Nanobody mutants against YoeB

The target is the bacterial putative mRNA interferase YoeB: MKIVFNERAWQEYMFWVSNDKMIVKKINELIKDIIKDPYSGIGKPEKLKYDKKDLYSRRINLEHRLVYHIENNNLIITSCKYHYNKE

The starting nanobody, numbered sequentially along its chain: EVQLVESGGGLVQAGDSLRLSCTASGRISSSDPMAWFRQAPGKEREFVSVIIQATDFTDYADSVRGRFSISADSAKNTVYLQMNSLKPEDTAVYYCAVQVYSKVIIIREDEFFQHWGQGTQVTVSS

A model of the two together, with the target as the first chain:
């Protein structure tokens, strides 16, 4: 399984390096768990209701989520800051 | 002008250990993924391991997981591959590579790494 960070996810990942390394460690833990099983595991996996993609989230903490989808056996990480379902 | 120099290859016996080094020069950030790939004669180049120093993220190909360990010394601009419990099927030329500047980060695919070392030969006899 390939691991892909889009531009937003990469920028947010690097933001956490400078701002809270415990969040970085949690993100790394979640990524390794997703590779093992994309749809179940730690961080309360949840399918997000968006029309065109089967997006999933894992809980980083109360405020922040790791958002991803699986496409052609690739893990595509789309964000790792803030909480979805605004509007 | 990014240059990578691998060292530490050699001829060893099955069950032995070996440590490869990759020293980088030029403009490289701790956020740039650095990886090891290998190519056995007559085979395609394959992913071995990757490290992102800034985040402490490491990953491994399934064929080496639990036997190989990747690490870095940022003061020396050097990445290491500790190879334990070596097998004849580990015989290959090992390449170090770095992914500098990309809008999309893909950390297991050789085509997304822009700079490569010349390689170091590892030969494991039975």
């Amino acid at each position: 399984m390939k691991i892909v960070f889009n531009e937003r996810a990469w920028q947010e990942y690097m933001f956490w390096v400078s701002n809270d390394k415990m969040i970085v460690k949690k993100i790394n833990e979640l990524i390794k768990d997703i590779i093992k099983d994309p749809y179940s595991g730690i961080g309360k996996p949840e399918k997000l209701k968006y029309d065109k993609k089967d997006l999933y989230s894992r809980r980083i903490n109360l405020e922040h989520r790791l958002v991803y989808h699986i496409e052609n056996n690739n893990l595509i990480i789309t964000s790792c800051k803030y909480h979805y379902n605004k509007e | 002008e990014v240059q990578l120099v691998e060292s530490g290859g050699g001829l060893v016996q099955a069950g032995d250990s070996l440590r490869l080094s990759c020293t980088a020069s030029g403009r490289i950030s701790s956020s740039d993924p650095m990886a090891w790939f290998r190519q056995a004669p007559g085979k395609e180049r394959e992913f071995v391991s990757v490290i992102i120093q800034a985040t402490d993220f490491t990953d491994y190909a399934d064929s080496v997981r639990g036997r190989f360990s990747i690490s870095a010394d940022s003061a020396k601009n050097t990445v290491y591959l500790q190879m334990n419990s070596l097998k004849p099927e580990d015989t290959a030329v090992y390449y170090c590579a770095v992914q500098v500047y990309s809008k999309v980060i893909i950390i297991r695919e050789d085509e997304f790494f822009q700079h490569w070392g010349q390689g170091t030969q590892v030969t494991v006899s039975s």

All structures here are computed, so every binding effect is a prediction, not a measurement.

1. Q: Does Ser31Thr/Asp56Leu/Asp59Pro/Arg108Ile make the nanobody a weaker binder? A: Yes, it is predicted to be far weaker. In the parent, meaning the best design so far, Ser31 rests against target Met14 and Arg108 hydrogen-bonds to the backbone of target Met1, while both aspartates only graze the target. The mutant cannot be placed reliably, so the damage cannot be traced to one change. The starting design remains the parent.

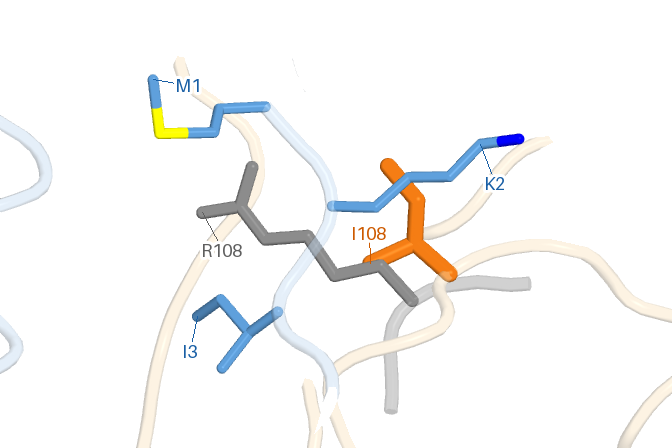
Arg108Ile overlaid on the parent's pose, with the old side chain gray, the new one orange and target Met1, Lys2 and Ile3 blue. Each close-up shows one of several predicted models, with close polar atoms joined by dashes; only those that persist from model to model count as bonds in the text.

2. Q: Is Thr55Ala/Phe57Ser/Arg108His bad news for binding? A: Yes, the prediction is very bad news. In the parent's CDR2 loop, Thr55 hydrogen-bonds to target Tyr13 and Asn28, and Phe57 lies against target Asn28, Ile31 and Lys32. No dependable complex emerges for the mutant. A small, polar serine probably cannot replace the phenyl ring, though the other changes may contribute.

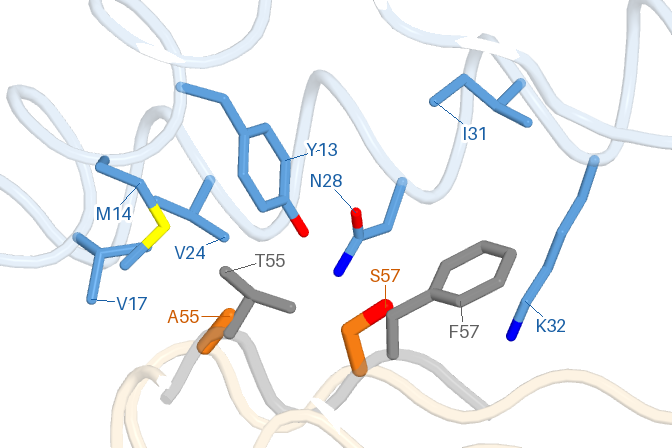
Thr55Ala/Phe57Ser with target Tyr13, Val17, Val24, Asn28, Ile31 and Lys32.

3. Q: How would binding shift with Thr55Leu/Phe57Ser/Lys103Tyr/Ile107Pro? A: It would likely weaken sharply. Ile107, in CDR3, pairs its backbone with that of target Ile3 and also packs against that residue. Proline lacks an amide hydrogen and could disrupt such pairing. However, two CDR2 contact residues change too, and the mutant's position on the target is too uncertain to separate the effects.

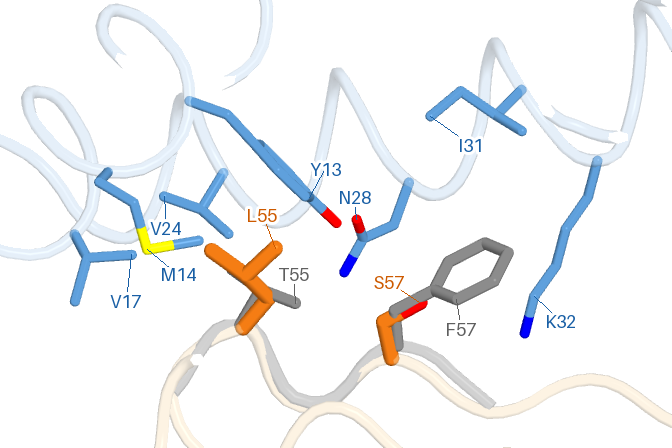
Thr55Leu/Phe57Ser overlaid on the parent's pose, near target Tyr13, Asn28 and Ile31.

4. Q: Does Lys103Arg/Ile106Val/Phe112Tyr give a better or a worse binder? A: A better one, by prediction. Lys103 only brushes target Asn6 and Glu7, whereas Arg103 forms a backbone-to-backbone hydrogen bond with that glutamate. Val106 keeps the contact with target Val4, and neither residue at 112 steadily touches the target. Longer backbone pairing may explain the gain, although no change is tested alone. This mutant becomes the parent.

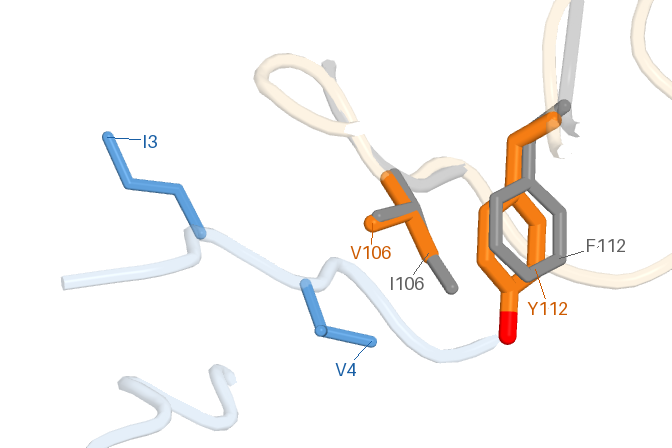
Ile106Val/Phe112Tyr with target Ile3 and Val4.

5. Q: Is the binder weaker with Asp56Tyr/Asp59Ser/Tyr101His/Ile105Val? A: Not weaker, just about equivalent in the prediction. His101 loses the tyrosine's contact with target Trp10. Val105 still meets that tryptophan and bonds to the backbone of target Phe5, but no longer packs against it. Arg103 trades its backbone bond to target Glu7 for packing, and Val104 gains contact with target Asn6. Gains and losses seem to cancel, and the parent stays.

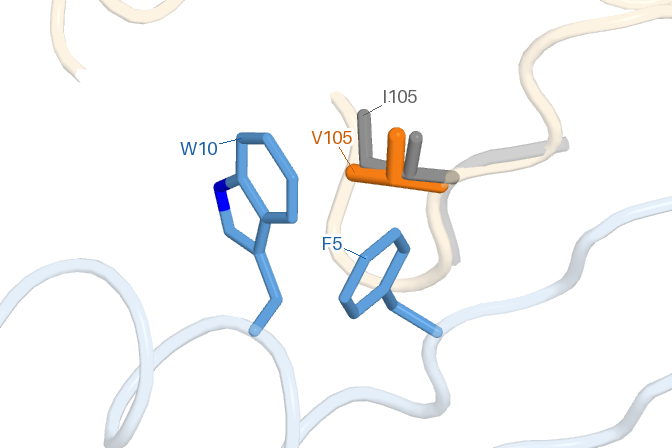
Ile105Val with target Phe5 and Trp10.

6. Q: Does Ile52Phe/Thr58Gly/Val104Pro/Arg108Tyr spell trouble for binding? A: Yes, serious trouble is predicted. Phe52 reaches beyond target Trp10 to Phe5 and Tyr13, Pro104 settles on target Val4, and Tyr108 replaces a hydrogen bond with packing against target Met1 and Lys2. Meanwhile, Tyr101 leaves target Trp10 and Arg103 loses its backbone bond to target Glu7. The new contacts may come at the cost of a well-seated CDR3.

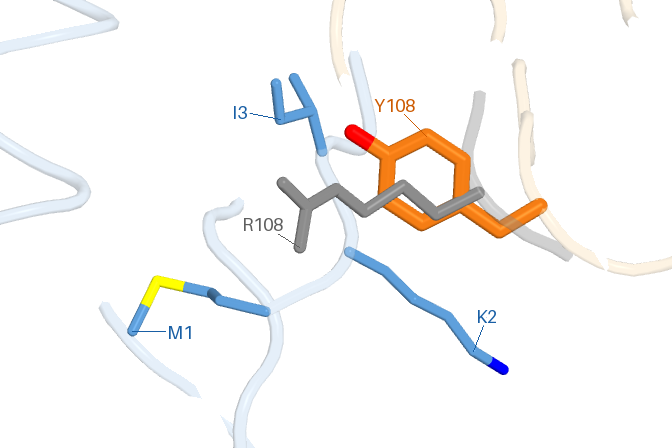
Arg108Tyr with target Met1, Lys2 and Ile3.

7. Q: What happens to binding if the parent takes on Ser31Met/Ile52Ser/Thr55Met/Phe57Val? A: It is expected to fall steeply. The four original side chains cover the target's helices, including Trp10, Tyr13, Met14 and Ile31. Shrinking binder positions 52 and 57 while lengthening 31 and 55 plausibly spoils that fit, but there is no trustworthy model of the new complex to confirm it.

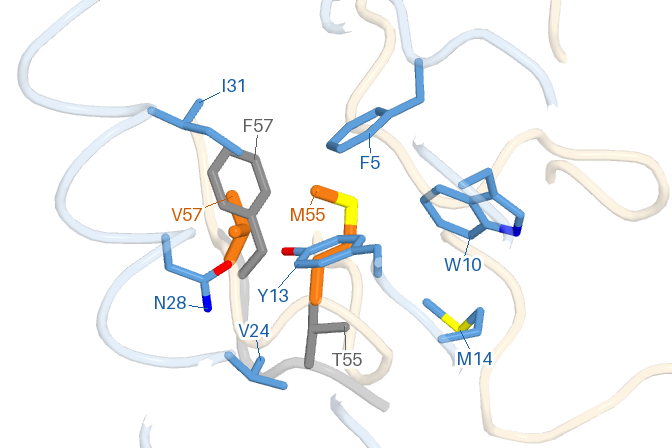
Thr55Met/Phe57Val overlaid on the parent's pose, near target Trp10, Tyr13, Asn28 and Ile31.

8. Q: Is the binder better or worse with Thr55Ala/Tyr101Pro/Ile105Val/Glu109Asp? A: Better, as modelled. Asp109 forms a salt bridge with target Lys2, where the parent's glutamate only packs. Ala55 gives up the hydrogen bond to target Tyr13 and contact with target Val17 and Val24, yet still touches the tyrosine and keeps its backbone bond to target Asn28. Pro101 and Val105 both stay on target Trp10. Elsewhere, Asp56 gains a backbone bond to target Asn28 and Arg103 packs against target Glu7, while Phe57 slips off target Ile31 and Lys32. The new polar links may outweigh the lost packing. All four changes are carried forward.

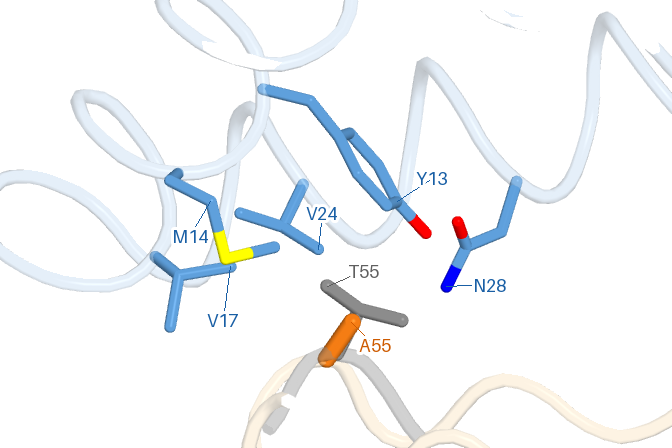
Thr55Ala with target Tyr13, Met14, Val17, Val24 and Asn28.

9. Q: Does Pro33Arg/Ile52Val/Val105Ala/Asp109Glu weaken the binder? A: Yes, predicted binding is much weaker. Arg33 reaches target Trp10, but Val52 hardly meets that ring and Pro101 loses it. Ala105 keeps the valine's partners. Glu109 lacks the salt bridge to target Lys2, and the bond from Asp56 to target Asn28 disappears. Even conservative swaps may matter here, since side-chain length sets reach.

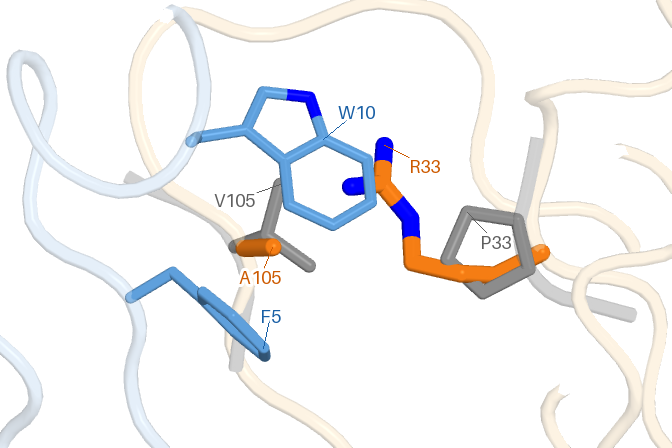
Pro33Arg/Val105Ala with target Phe5 and Trp10.

10. Q: Is Ala55Arg/Asp56Tyr/Ile107Phe/Arg108Val bad for binding? A: Yes, very bad, according to the prediction. In the parent, Ala55 sits against target Tyr13, both it and Asp56 make backbone bonds to target Asn28, and Ile107 pairs with target Ile3. Bulkier residues could crowd these close contacts, though the mutant finds no convincing placement that would show this.

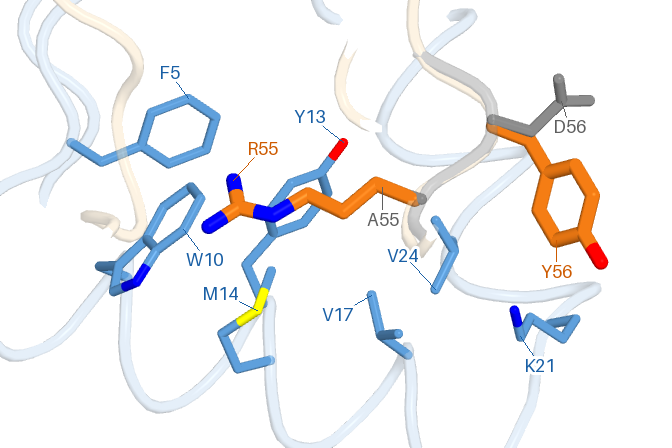
Ala55Arg/Asp56Tyr overlaid on the parent's pose, near target Tyr13, Val17, Lys21 and Val24.

11. Q: How would binding respond to Phe57Trp/Arg103Gln/Val106Leu/Asp109Val? A: A large drop is predicted. Trp57 spreads beyond target Asn28 to Ile3, Ile31 and Lys32, but neutral Gln103 and Val109 forfeit the salt bridges to target Glu7 and Lys2. Leu106 also loses that lysine, Asp56 its bond to target Asn28, and Val105 its packing against target Phe5. A larger ring apparently cannot make up for these losses.

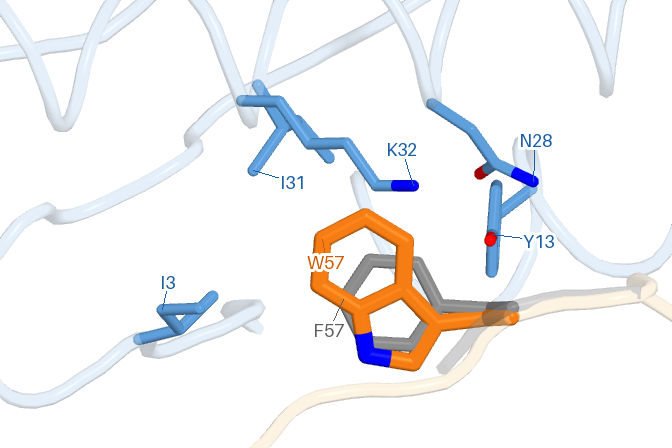
Phe57Trp with target Ile3, Tyr13, Asn28, Ile31 and Lys32.

12. Q: Does Ile52Ala/Asp56Lys/Ile107Thr/Asp109Ala make a better or a worse binder? A: A far worse one, as computed. The parent's Ile52 and Ile107 offer hydrophobic surface to target Trp10 and Ile3, while Asp56 bonds to target Asn28 and Asp109 pairs with target Lys2. Stripping packing and a salt bridge together may be why no reliable bound arrangement appears.

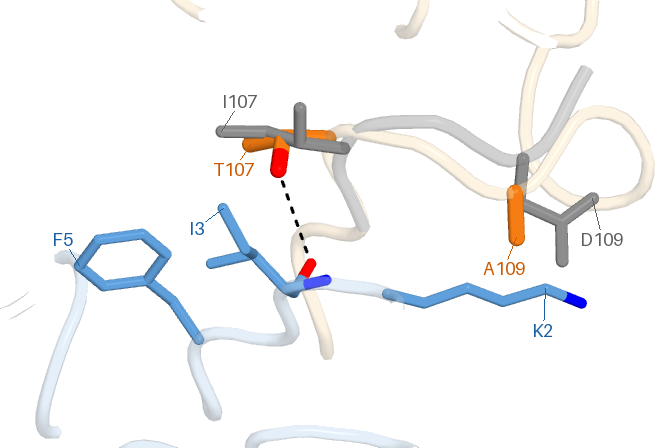
Ile107Thr/Asp109Ala with target Lys2, Ile3 and Phe5.

13. Q: Would Ala54Phe/Phe57Gln/Asp59Ser/Asp109Ile leave the binder weaker? A: Yes, it is expected to be much weaker. Ala54 makes a backbone hydrogen bond to target Lys21, Phe57 leans on target Asn28, and Asp109 bridges to target Lys2. Isoleucine cannot supply that charge, and glutamine has no ring, but the mutant's placement is uncertain and so is the cause.

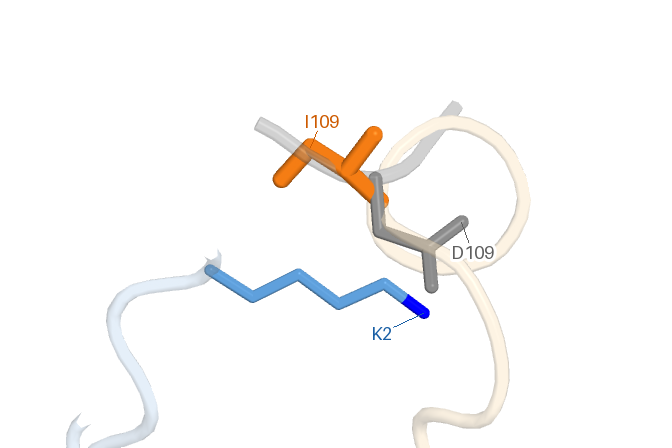
Asp109Ile overlaid on the parent's pose, beside target Lys2.

14. Q: Is Ile28Val/Gln53Arg/Arg108Gly/Glu111Arg bad news for binding? A: No, the prediction is good news. Binder positions 28 and 53 make no lasting contact before or after, and 108 only skims the target either way. Phe57 regains target Ile31, but Arg111 brings a positive charge near target Lys2, which would ordinarily be unfavorable. The contacts do not clearly explain the gain. This mutant becomes the parent.

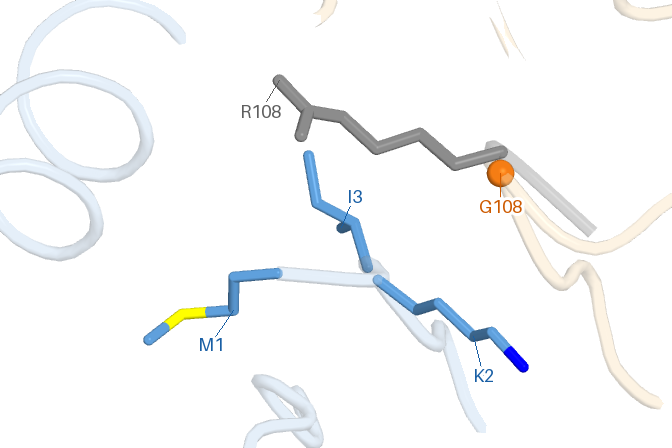
Arg108Gly with target Met1, Lys2 and Ile3.

15. Q: How would binding shift with Ser31Trp/Ala55Gln/Asp59Ile? A: It is predicted to weaken greatly. Trp31 gains target Val17 and Val24, and Ile59 packs against target Ile3, but Gln55 abandons target Tyr13 and Asn28 for Val24. Ile52 comes off target Trp10, and the backbone bonds from Ala54 to target Lys21 and from Arg103 to target Glu7 vanish. Such scattered losses suggest that the added bulk displaces the binder.

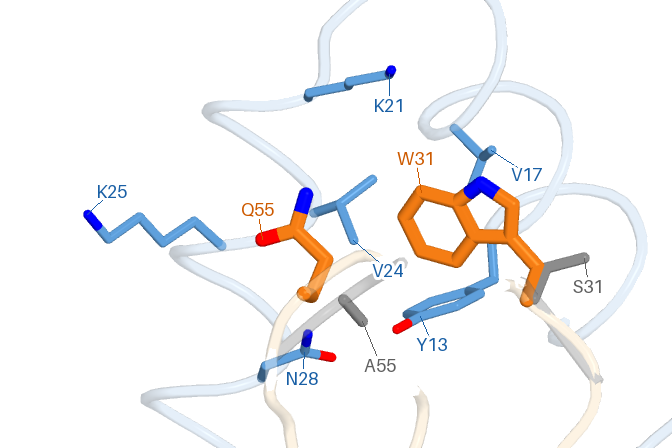
Ser31Trp/Ala55Gln, with the parent overlaid on the mutant's pose, near target Tyr13, Val17, Val24 and Asn28.

16. Q: Is the binder better or worse after Arg103Lys/Val105Ile/Gly108Tyr/Arg111His? A: Far worse, by prediction. Lys103 keeps the backbone bond to target Glu7 but, despite its charge, loses the salt bridge and packing. Phe57 also leaves target Ile31. These losses may be responsible, though other signs look harmless or helpful: Ile105 keeps the same partners, Tyr108 covers target Met1, Lys2 and Ile3, and His111 removes the like-charge encounter.

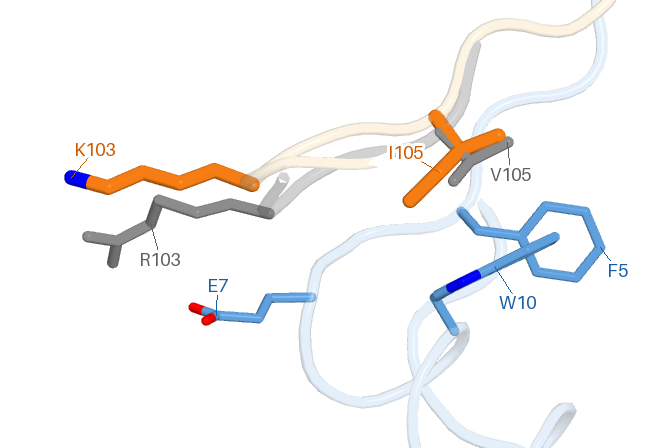
Arg103Lys/Val105Ile with target Phe5, Glu7 and Trp10.

17. Q: Does Ala54Gly/Phe57Leu/Asp109Gln make a weaker binder? A: Yes, modelled binding is weaker. Gly54 preserves the backbone bond to target Lys21. Leu57 stays on target Asn28 but exchanges target Ile3 and Ile31 for Phe5. Uncharged Gln109 loses the salt bridge and scarcely reaches target Lys2. The missing charge pair and altered packing are both plausible causes, and the parent is kept.

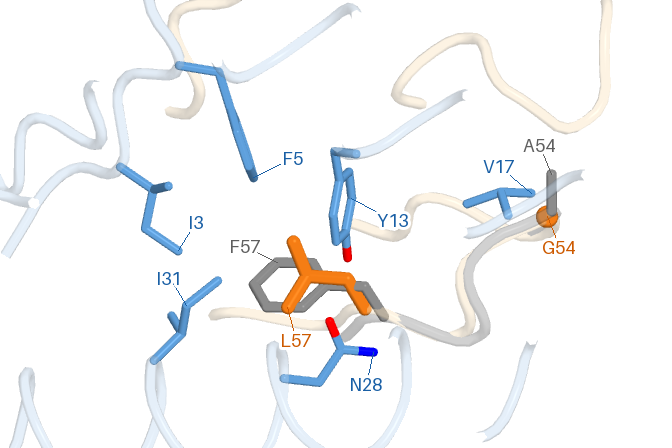
Ala54Gly/Phe57Leu with target Ile3, Phe5, Tyr13, Val17, Asn28 and Ile31.

The best design overall is mutant 14, which also carries the changes of mutants 4 and 8 and is predicted to bind far better than the start: EVQLVESGGGLVQAGDSLRLSCTASGRVSSSDPMAWFRQAPGKEREFVSVIIRAADFTDYADSVRGRFSISADSAKNTVYLQMNSLKPEDTAVYYCAVQVPSRVVVIGDDRYFQHWGQGTQVTVSS

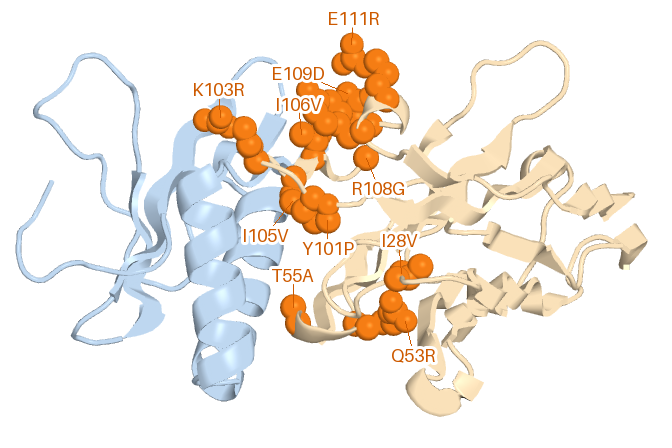
The whole final complex, with the target pale blue, the binder pale orange and side chains that differ from the start as orange spheres.

The predictions favor a CDR3 that runs along the target's first strand and just beyond, with binder positions 107, 105 and 103 pairing backbones with target Ile3, Phe5 and Glu7. Branched hydrophobic residues suit this extended shape: Val105, Val106 and Ile107. Complementary charges flank them, Arg103 for target Glu7 and Asp109 for target Lys2. On the helices, the favored design sets Ile52 and Pro101 against target Trp10, a small Ala55 against target Tyr13, and Phe57 against target Asn28 and Ile31. Backbone hydrogen bonds link binder positions 54 to 56 with target Lys21 and Asn28.

Because changes always come in groups, the warnings are patterns rather than isolated effects. Predicted binding falls in every mutant that replaces Ile52, Phe57 or Ile107, puts a long side chain at 55, or neutralizes 109. Avoid adding bulk merely to touch more of the target, since the predictions favor keeping the backbone pairing, the two salt bridges and the packing around target Trp10.